Designing a minibinder against a bacterial polyketide cyclase

The site on this bacterial polyketide cyclase posed a mixed chemical problem. Aliphatic and aromatic side chains lay beside the polar backbone of a strand edge and a few charged residues. A binder had to cover nonpolar surface while compensating for the water it displaced from polar groups.

The target sequence was: MQMTKIINAPQERVWEILTDTRLWPLWGPSISAVDSPRRYLVTGLQGRVKTAVGLWLPFEITRFEAPDYWHWRVAGIPATGHRVTRRAAGGCELSFEFPLWAGPYALVCRRAAENIARLALEI

The starting minibinder, 63 residues long, was: LLLLHLLAAAGAFSKEEQLEWYKIALYYEDDDITFEVDDDESDPEFAARFRALKAEVRRAKRQ

Computed backbone of the complex, before any changes:
């Protein structure tokens, strides 16, 4: 399952917002805080995210393919993939990939993509 | 929420309940936001139900 949003901002800007763990609480509605040994993502990075209700969950970056894709696991469960590609017509395309059985998360991904677009358009 | 993702992985939602969540999401589709099921989805019956739901919502939004 994929949720895709067209964003009128440079691909590089959206990629930076996706991969800077300090920015995750600003666009991830499920994330209130991050505890990570590194600011920027790399393959195999392990840390914790604090949920909106205050529960800490472990995460692992399972794929990191700069400059356009990464995937993670949360509490041992495959979560979302994140893809951002440049559009020939201008701007970029941001996609969240998630399992078809994760229907409620479709709304979280939509909100996250909207928040990322807002951040990318702020100078 | 991440807790909703964990509940879904544990089987807390039926396929019918999952489709109700997707119906809400599909009402948010526009020129810039789309939801698509993969062509090689492992559950082709559920994928077909999602595509039928997407067509239904698109017809309703044209009203």
């Amino acid at each position: 399952m994929q949720m895709t949003k067209i964003i009128n901002a440079p691909q590089e800007r959206v990629w930076e917002i996706l991969t800077d763990t300090r920015l995750w609480p600003l666009w991830g509605p499920s994330i209130s805080a991050v505890d990570s040994p590194r600011r920027y993502l790399v393959t195999g990075l392990q840390g914790r995210v604090k949920t909106a209700v205050g529960l800490w969950l472990p995460f692992e970056i399972t794929r990191f393919e700069a400059p356009d894709y990464w995937h993670w696991r949360v509490a041992g469960i495959p979560a979302t993939g994140h893809r951002v590609t440049r559009r020939a017509a201008g701007g970029c395309e941001l996609s969240f990939e998630f399992p078809l059985w994760a229907g409620p998360y479709a709304l979280v991904c939509r909100r996250a993509a909207e928040n990322i677009a807002r951040l990318a358009l702020e100078i | 929420l991440l807790l909703l993702h964990l509940l879904a992985a544990a089987g807390a939602f039926s396929k019918e309940e999952q489709l109700e969540w997707y119906k809400i999401a599909l009402y948010y589709e526009d020129d810039d936001i789309t939801f698509e099921v993969d062509d090689d989805e492992s559950d082709p019956e559920f994928a077909a139900r999602f595509r039928a739901l997407k067509a239904e919502v698109r017809r309703a939004k044209r009203q």

All structures and binding outcomes described here were predicted computationally, not measured. Each variant was made from the current lead, initially the starting design, and compared with it. Substitutions always refer to the binder.

1. The first variant was p.Ile24Trp + p.Ala25Thr + p.Asp32Glu + p.Ile33Tyr. In the binder's second helix, Ile24 touched target Leu107, and Ala25 grazed target Ala106 and Leu107. Binder Asp32 paired its backbone with target Ile6, while Ile33 lay against target Met3, Lys5 and Arg110. The variant ranked worse. No reliable complex emerged, so crowding by the larger side chains was only a possible explanation.

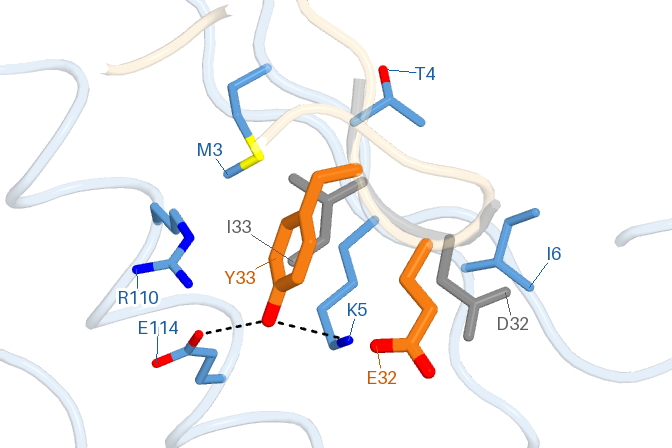
Binder p.Ile33Tyr and p.Asp32Glu near target Met3, Lys5, Ile6 and Arg110, with old side chains gray, new ones orange and target residues blue. Only one of the repeated predictions is pictured each time, with dashes for its possible hydrogen bonds; the description keeps to bonds found in a majority of the models.

2. In p.Asp38Gly + p.Phe50Tyr, the original loop aspartate hydrogen-bonded to target Gln2 and the Met1 backbone, and the third-helix phenylalanine touched target Met1. The calculation disfavored the pair. Tyrosine kept the Met1 contact, but glycine made no lasting contact. Lost hydrogen bonds and a looser loop may have been responsible, although the added hydroxyl could also have contributed.

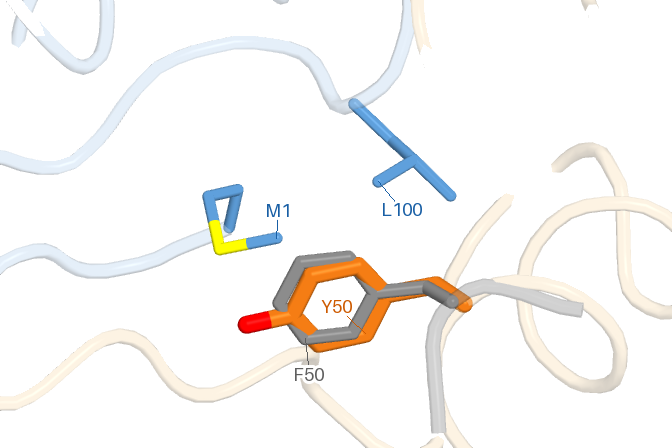
Binder p.Phe50Tyr beside target Met1 and Leu100.

3. Next came p.Gln18Tyr + p.Phe35Trp. Binder Gln18, in the second helix, rested on target Trp101 and hydrogen-bonded to the backbone there and at Gly103. Phe35, on the binder's strand, touched target Met3 and Ala106. The combination was predicted to impair binding. The binder could not be placed with confidence, perhaps because one or both positions lacked room for a bulkier residue.

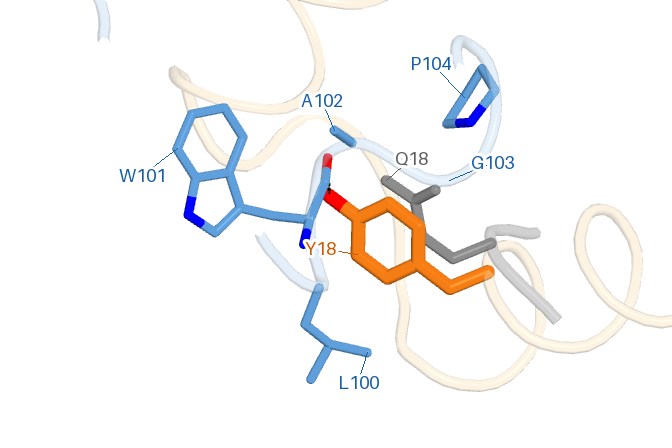
Binder p.Gln18Tyr with target Trp101, Gly103 and Pro104.

4. The variant p.Tyr28Asp + p.Glu36Leu replaced a second-helix tyrosine lying against target Arg110 and a strand glutamate whose backbone paired with target Gln2. It ranked about the same and was not retained. Aspartate formed a salt bridge and a backbone hydrogen bond with Arg110, and leucine preserved the strand pairing, but binder Asp38 lost its bond to target Met1. Gains and losses may have cancelled.

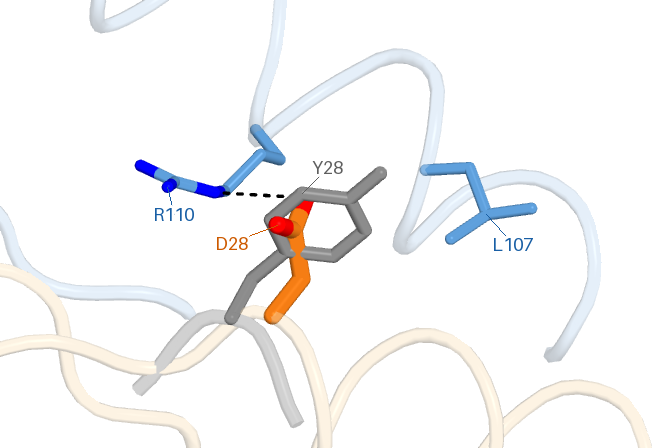
Binder p.Tyr28Asp near target Leu107 and Arg110.

5. The substitutions p.Leu6Asn + p.Phe13Trp + p.Asp31Leu + p.Phe46Ala were spread across the binder. First-helix Leu6 contacted target Leu57, Ala75 and Ile77, and third-helix Phe46 covered target Leu100. In the loops, Phe13 touched target Pro104 and Asp31 grazed target Ile6. The set was computed to be unfavorable. Tryptophan still met Pro104, but asparagine reached only Ile77, alanine scarcely reached Leu100, and the new leucine found no steady partner. Reduced nonpolar burial was a plausible cause.

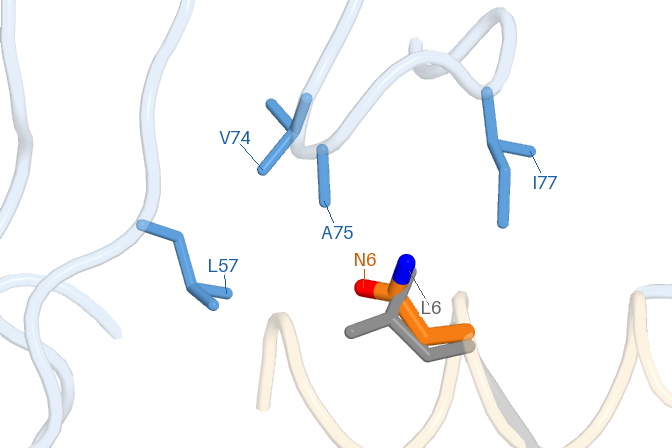
Binder p.Leu6Asn with target Leu57, Val74, Ala75 and Ile77.

6. The single substitution p.Glu36Thr changed the strand residue whose backbone hydrogen-bonded to target Gln2. It was favored by the calculation, and this variant became the current lead. The same backbone bond remained, so the contacts did not explain the gain. Threonine is branched at its β-carbon and tends to adopt extended conformations, which may have steadied the strand.

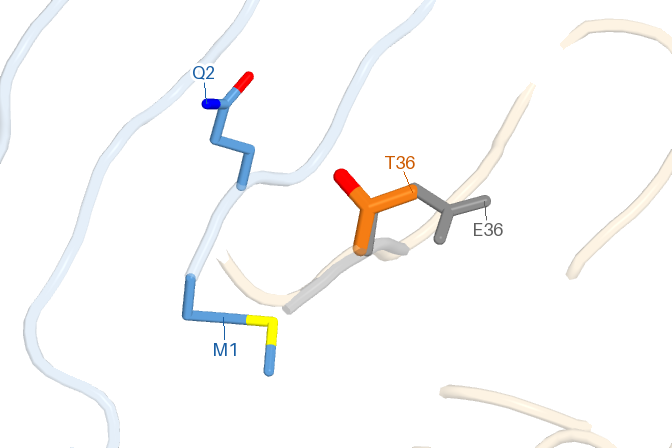
Binder p.Glu36Thr alongside target Met1 and Gln2.

7. In p.Tyr22Phe + p.Tyr28Glu, both sites lay in the second helix. Binder Tyr22 nestled among target Met1, Phe98, Leu100, Gly103 and Ala106 and hydrogen-bonded to the Leu100 backbone, while Tyr28 touched target Leu107 and Arg110. This pair ranked worse. Phenylalanine kept the packing without the hydrogen bond, and binder Gln18 lost its bond to target Gly103. Binder Glu28 and Asp30 formed salt bridges with Arg110, but Glu28 did not cover Leu107. The missing Tyr22 hydroxyl may have left a buried backbone group unsatisfied, though its effect was not isolated.

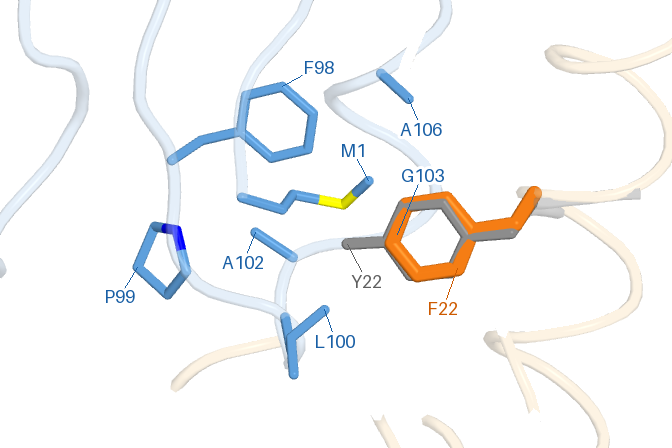
Binder p.Tyr22Phe among target Met1, Phe98, Leu100, Gly103 and Ala106.

8. The next variant carried p.His5Val + p.Tyr28Asn + p.Asp31Tyr + p.Phe35His. His5, in the binder's first helix, hydrogen-bonded to the backbone of target Pro78 and touched target Ala79, Trp101 and Tyr105. Binder Tyr28 met target Leu107 and Arg110, Asp31 brushed target Ile6, and Phe35 covered target Met3 and Ala106. The calculation strongly disfavored the variant and gave no dependable binding geometry. Removing rings or making them more polar may have undermined packing in several places.

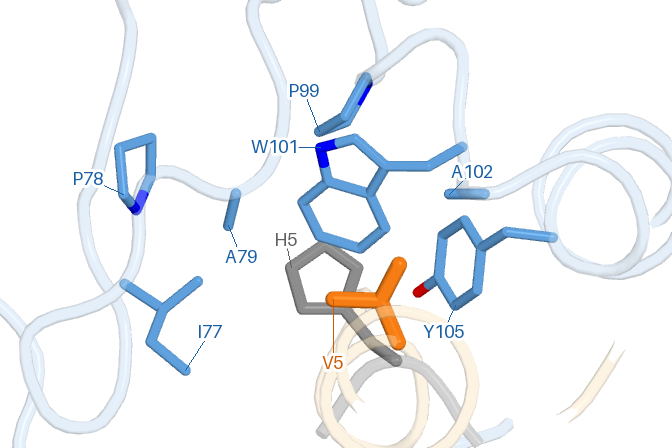
Binder p.His5Val with target Pro78, Ala79, Trp101 and Tyr105.

9. Before p.Leu1Met + p.Tyr28Trp + p.Ile33Val + p.Asp43Thr, binder Leu1 touched target Val108, Tyr28 met target Leu107 and Arg110, Ile33 lay on target Lys5, and loop residue Asp43 grazed target Leu100. These substitutions were predicted to impair binding. Those contacts survived and others appeared, including salt bridges from binder Asp30 and Asp32 to target Arg110 and Lys5. However, binder Asp32 and Val37 lost packing against target Ile6 and Met1, respectively. The contacts offered no clear explanation.

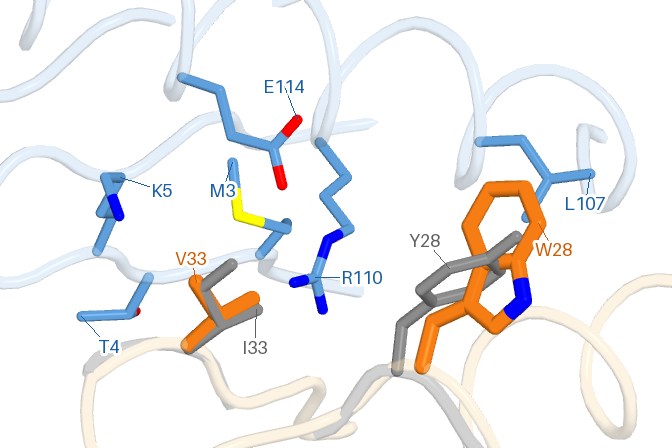
Binder p.Ile33Val and p.Tyr28Trp near target Met3, Lys5, Leu107 and Arg110.

10. The variant p.Leu1Phe + p.Leu3Val + p.Ile33Lys + p.Glu41Tyr followed. Binder Leu1, Ile33 and loop residue Glu41 contacted target Val108, Lys5 and Leu100, respectively, while Leu3 skimmed target Val53 and Leu55. It ranked far worse, and its placement was uncertain. A lysine near target Lys5 and Arg110 could have been repelled, but the other substitutions could not be excluded as causes.

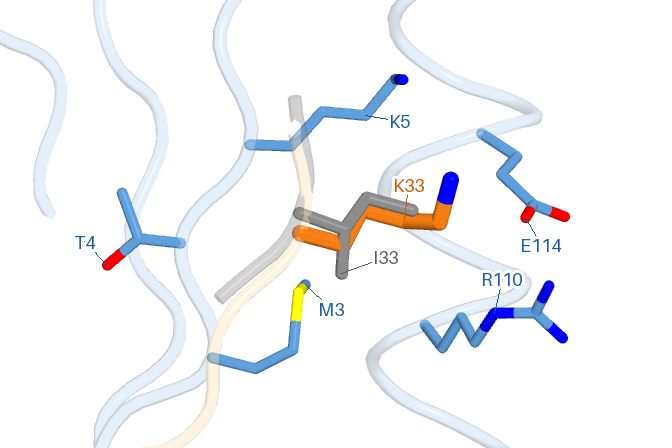
Binder p.Ile33Lys with target Met3, Lys5, Arg110 and Glu114.

11. Another combination was p.Leu2Phe + p.Tyr22Gln + p.Asp32Pro + p.Asp38Asn. Binder Leu2 lay against target Ser30, Thr51, Leu57 and Tyr105, and Tyr22 filled the hollow beside target Phe98 and Leu100. Binder Asp32 and Asp38 hydrogen-bonded to target Ile6 and Gln2, respectively. The set was computed to be highly unfavorable. With no trustworthy complex, only general chemistry suggested reasons: glutamine cannot reproduce a ring's packing, and proline lacks the amide hydrogen often used in strand pairing.

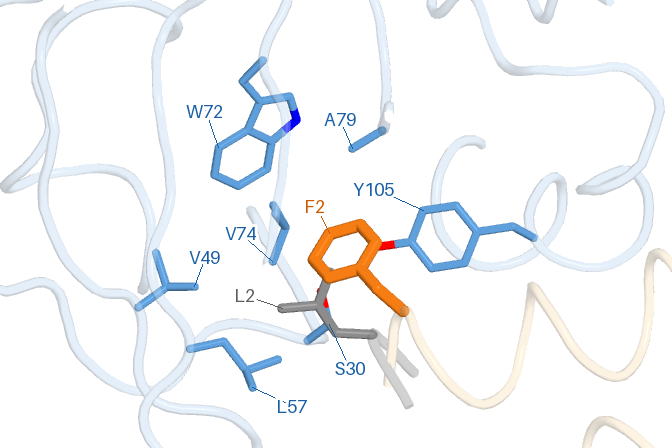
Binder p.Leu2Phe among target Ser30, Val49, Leu57, Trp72 and Tyr105.

12. On its own, p.Gln18Ile replaced the side chain that touched target Trp101 and bonded to the Trp101 and Gly103 backbone. Predicted binding was essentially unchanged, and the current lead stood. Isoleucine kept the Trp101 packing without those bonds, and binder Ala25 gained contact with target Leu107. The glutamine's bonds apparently offered little net advantage over nonpolar contact.

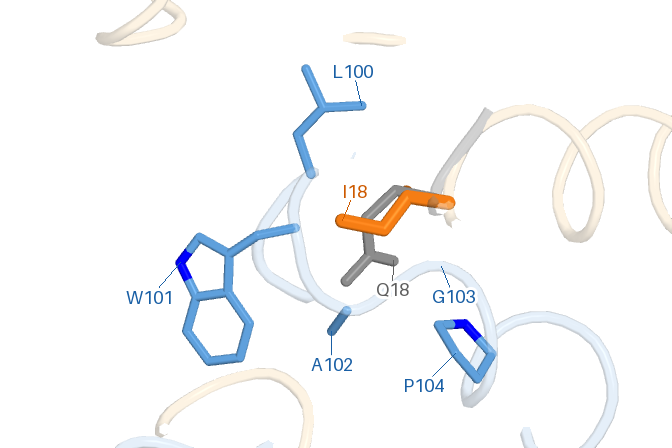
Binder p.Gln18Ile beside target Trp101, Ala102 and Gly103.

13. The pair p.His5Phe + p.Gln18Asn altered two residues touching target Trp101. The histidine also met target Ala79 and Tyr105 and bonded to the Pro78 backbone, while the glutamine bonded to target Trp101 and Gly103. The pair was predicted to improve binding and joined Thr36 in the current lead. Phenylalanine gave up the Pro78 bond but extended its packing to target Pro99 and Ala102. Asparagine preserved the backbone bonds and also lay against Gly103. A closer fit around Trp101 was the likely reason, although neither substitution was tested alone.

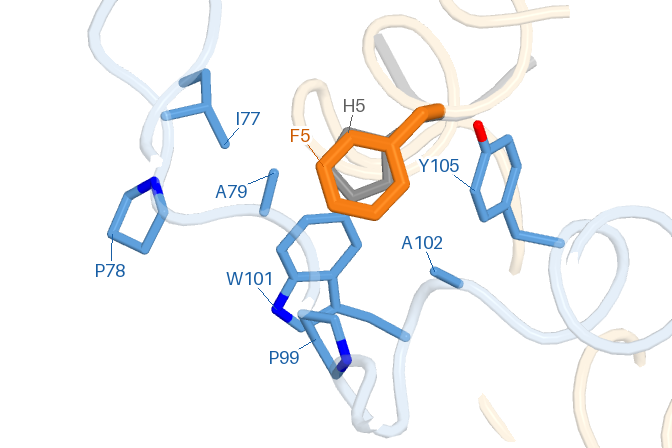
Binder p.His5Phe with target Ala79, Pro99, Trp101, Ala102 and Tyr105.

14. In p.Lys23Arg + p.Tyr27Glu + p.Phe46Met + p.Ala60Arg, all sites were helical, and only Phe46 had a persistent partner, target Leu100. The variant ranked better, and all four substitutions were carried forward. Methionine still touched Leu100, and the other three remained outside the interface. Binder Tyr28, Asp32 and Val37 regained packing against target Leu107, Ile6 and Leu100, respectively, while polar links to target Arg110 and Lys5 disappeared. An indirect effect on helix stability or positioning was possible, but no single cause was evident.

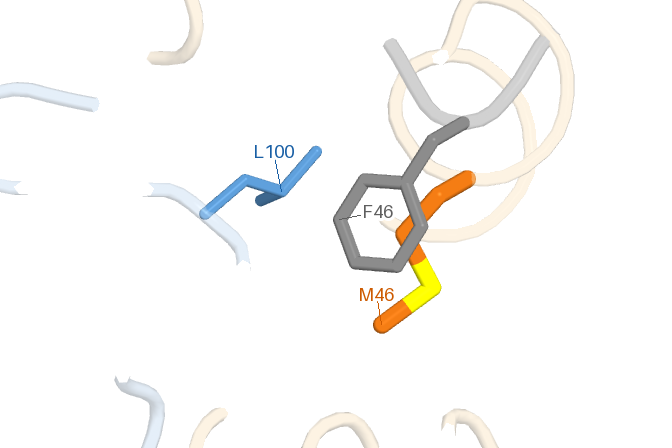
Binder p.Phe46Met next to target Leu100.

15. The variant p.Trp21Ser + p.Thr36Glu changed a second-helix tryptophan spanning target Gly103, Pro104 and Leu107, and the threonine paired with target Gln2. It was strongly disfavored by the calculation. Strand pairing persisted, but serine did not reach Leu107, and binder Tyr28 lost that contact too. Removing the broad indole ring probably compounded the cost of reversing the earlier threonine substitution.

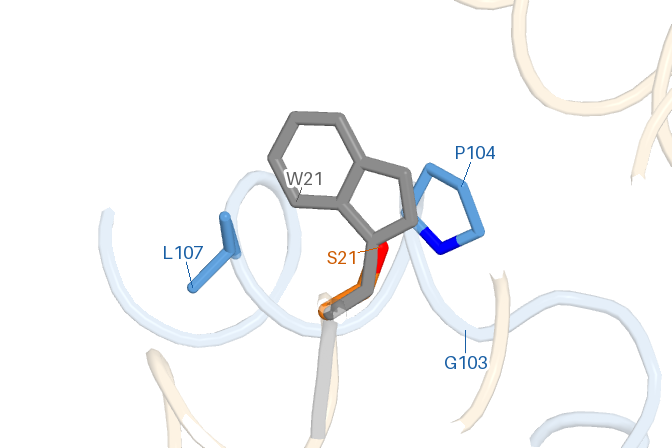
Binder p.Trp21Ser with target Gly103, Pro104 and Leu107.

16. The substitution p.Ala55Glu affected a third-helix residue with no lasting target contact. It was computed to be about neutral and was not kept. Glutamate likewise found no partner on the target, which probably explained the lack of effect.

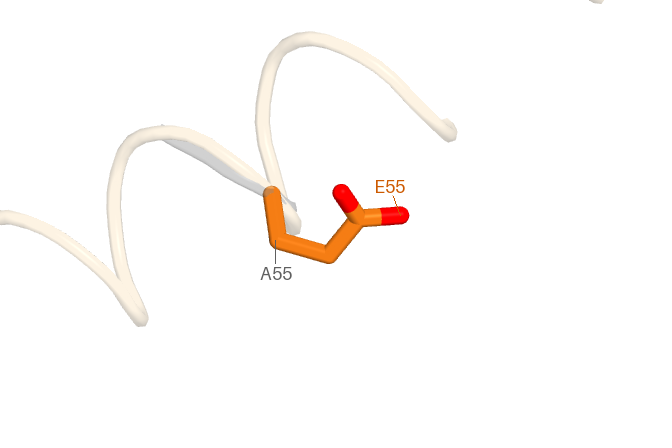
Binder p.Ala55Glu, with no target residue near enough to be drawn.

17. For p.Leu4Lys + p.Tyr22Arg + p.Thr34Ser + p.Glu41Leu, the original Leu4 touched target Pro104, and Tyr22 sat among target Met1, Phe98 and Leu100. Binder Thr34 paired its backbone with target Thr4, and Glu41 met target Leu100. The combination was predicted to impair binding greatly. No well-defined complex was obtained, but placing positive charges against largely nonpolar surface was a plausible penalty.

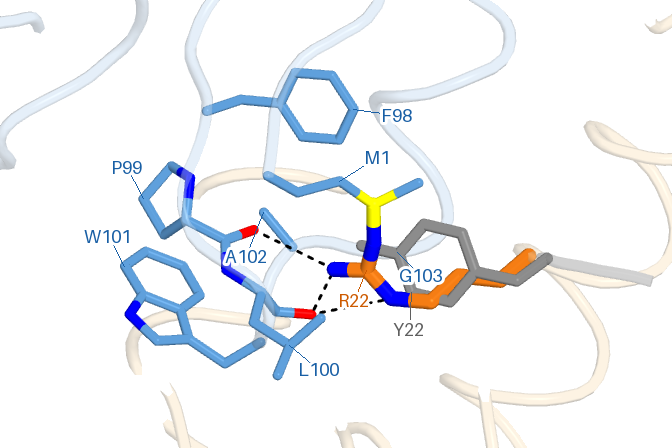
Binder p.Tyr22Arg among target Met1, Phe98, Leu100 and Gly103.

18. In p.Leu4Ala + p.Asn18Gln + p.Thr34Lys + p.Asp38Asn, the old leucine touched target Pro104. Hydrogen bonds linked binder Asn18 to target Trp101 and Gly103, Thr34 to target Thr4, and Asp38 to target Gln2. The variant ranked far worse. Lysine maintained strand pairing, but binder Ala4 and Asn38 made no steady contacts, and glutamine only touched target Leu100. Binder Leu1, Leu2 and Trp21 also lost packing, despite new salt bridges elsewhere. Because glutamine had formed the backbone bonds in earlier leads, the disruption probably depended on its new context.

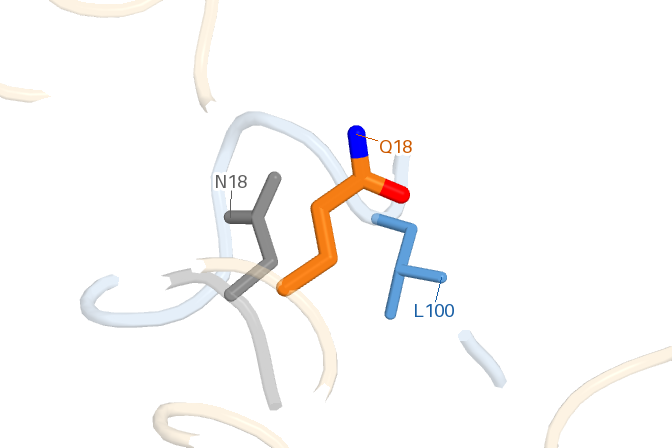
Binder p.Asn18Gln near target Leu100, with the old binder superimposed on the new pose.

The best design overall was variant 14, with the sequence: LLLLFLLAAAGAFSKEENLEWYRIALEYEDDDITFTVDDDESDPEMAARFRALKAEVRRRKRQ

It carried p.His5Phe + p.Gln18Asn + p.Lys23Arg + p.Tyr27Glu + p.Glu36Thr + p.Phe46Met + p.Ala60Arg. It ranked far better than the starting design, and its interface was predicted with confidence.

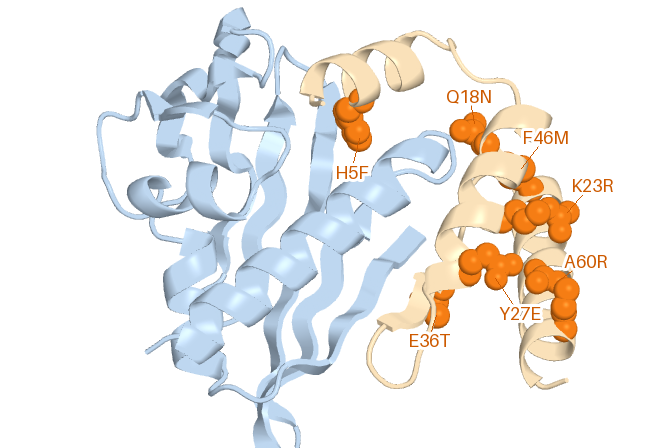
The whole final complex, with the target pale blue, the binder pale orange and side chains that differ from the start as orange spheres.

The predictions favored a binder that combined broad nonpolar packing with hydrogen bonds to the target's backbone. In the first helix, this meant leucines at positions 2, 4 and 6 and phenylalanine at 5, beside target Trp101 and Tyr105. In the second, it meant a large aromatic residue at 21, over target Pro104 and Leu107, and tyrosine at 22, supplying both a ring and a hydroxyl. Position 18 tolerated isoleucine, although the preferred design paired asparagine there with Phe5.

Along the target's strand edge, the predictions favored backbone pairing through binder positions 32, 34 and 36, with threonine at 36 the only improvement isolated to one substitution. The preferred design also kept Phe35 against target Met3, Asp38 bonded to target Gln2, and a sizeable nonpolar residue at 46 over target Leu100. Combinations that cut nonpolar anchors down to small or polar residues, introduced positive charge at 4, 22 or 33, or placed proline at 32 were disfavored. Added salt bridges to target Lys5 or Arg110 were no dependable route to better predicted binding.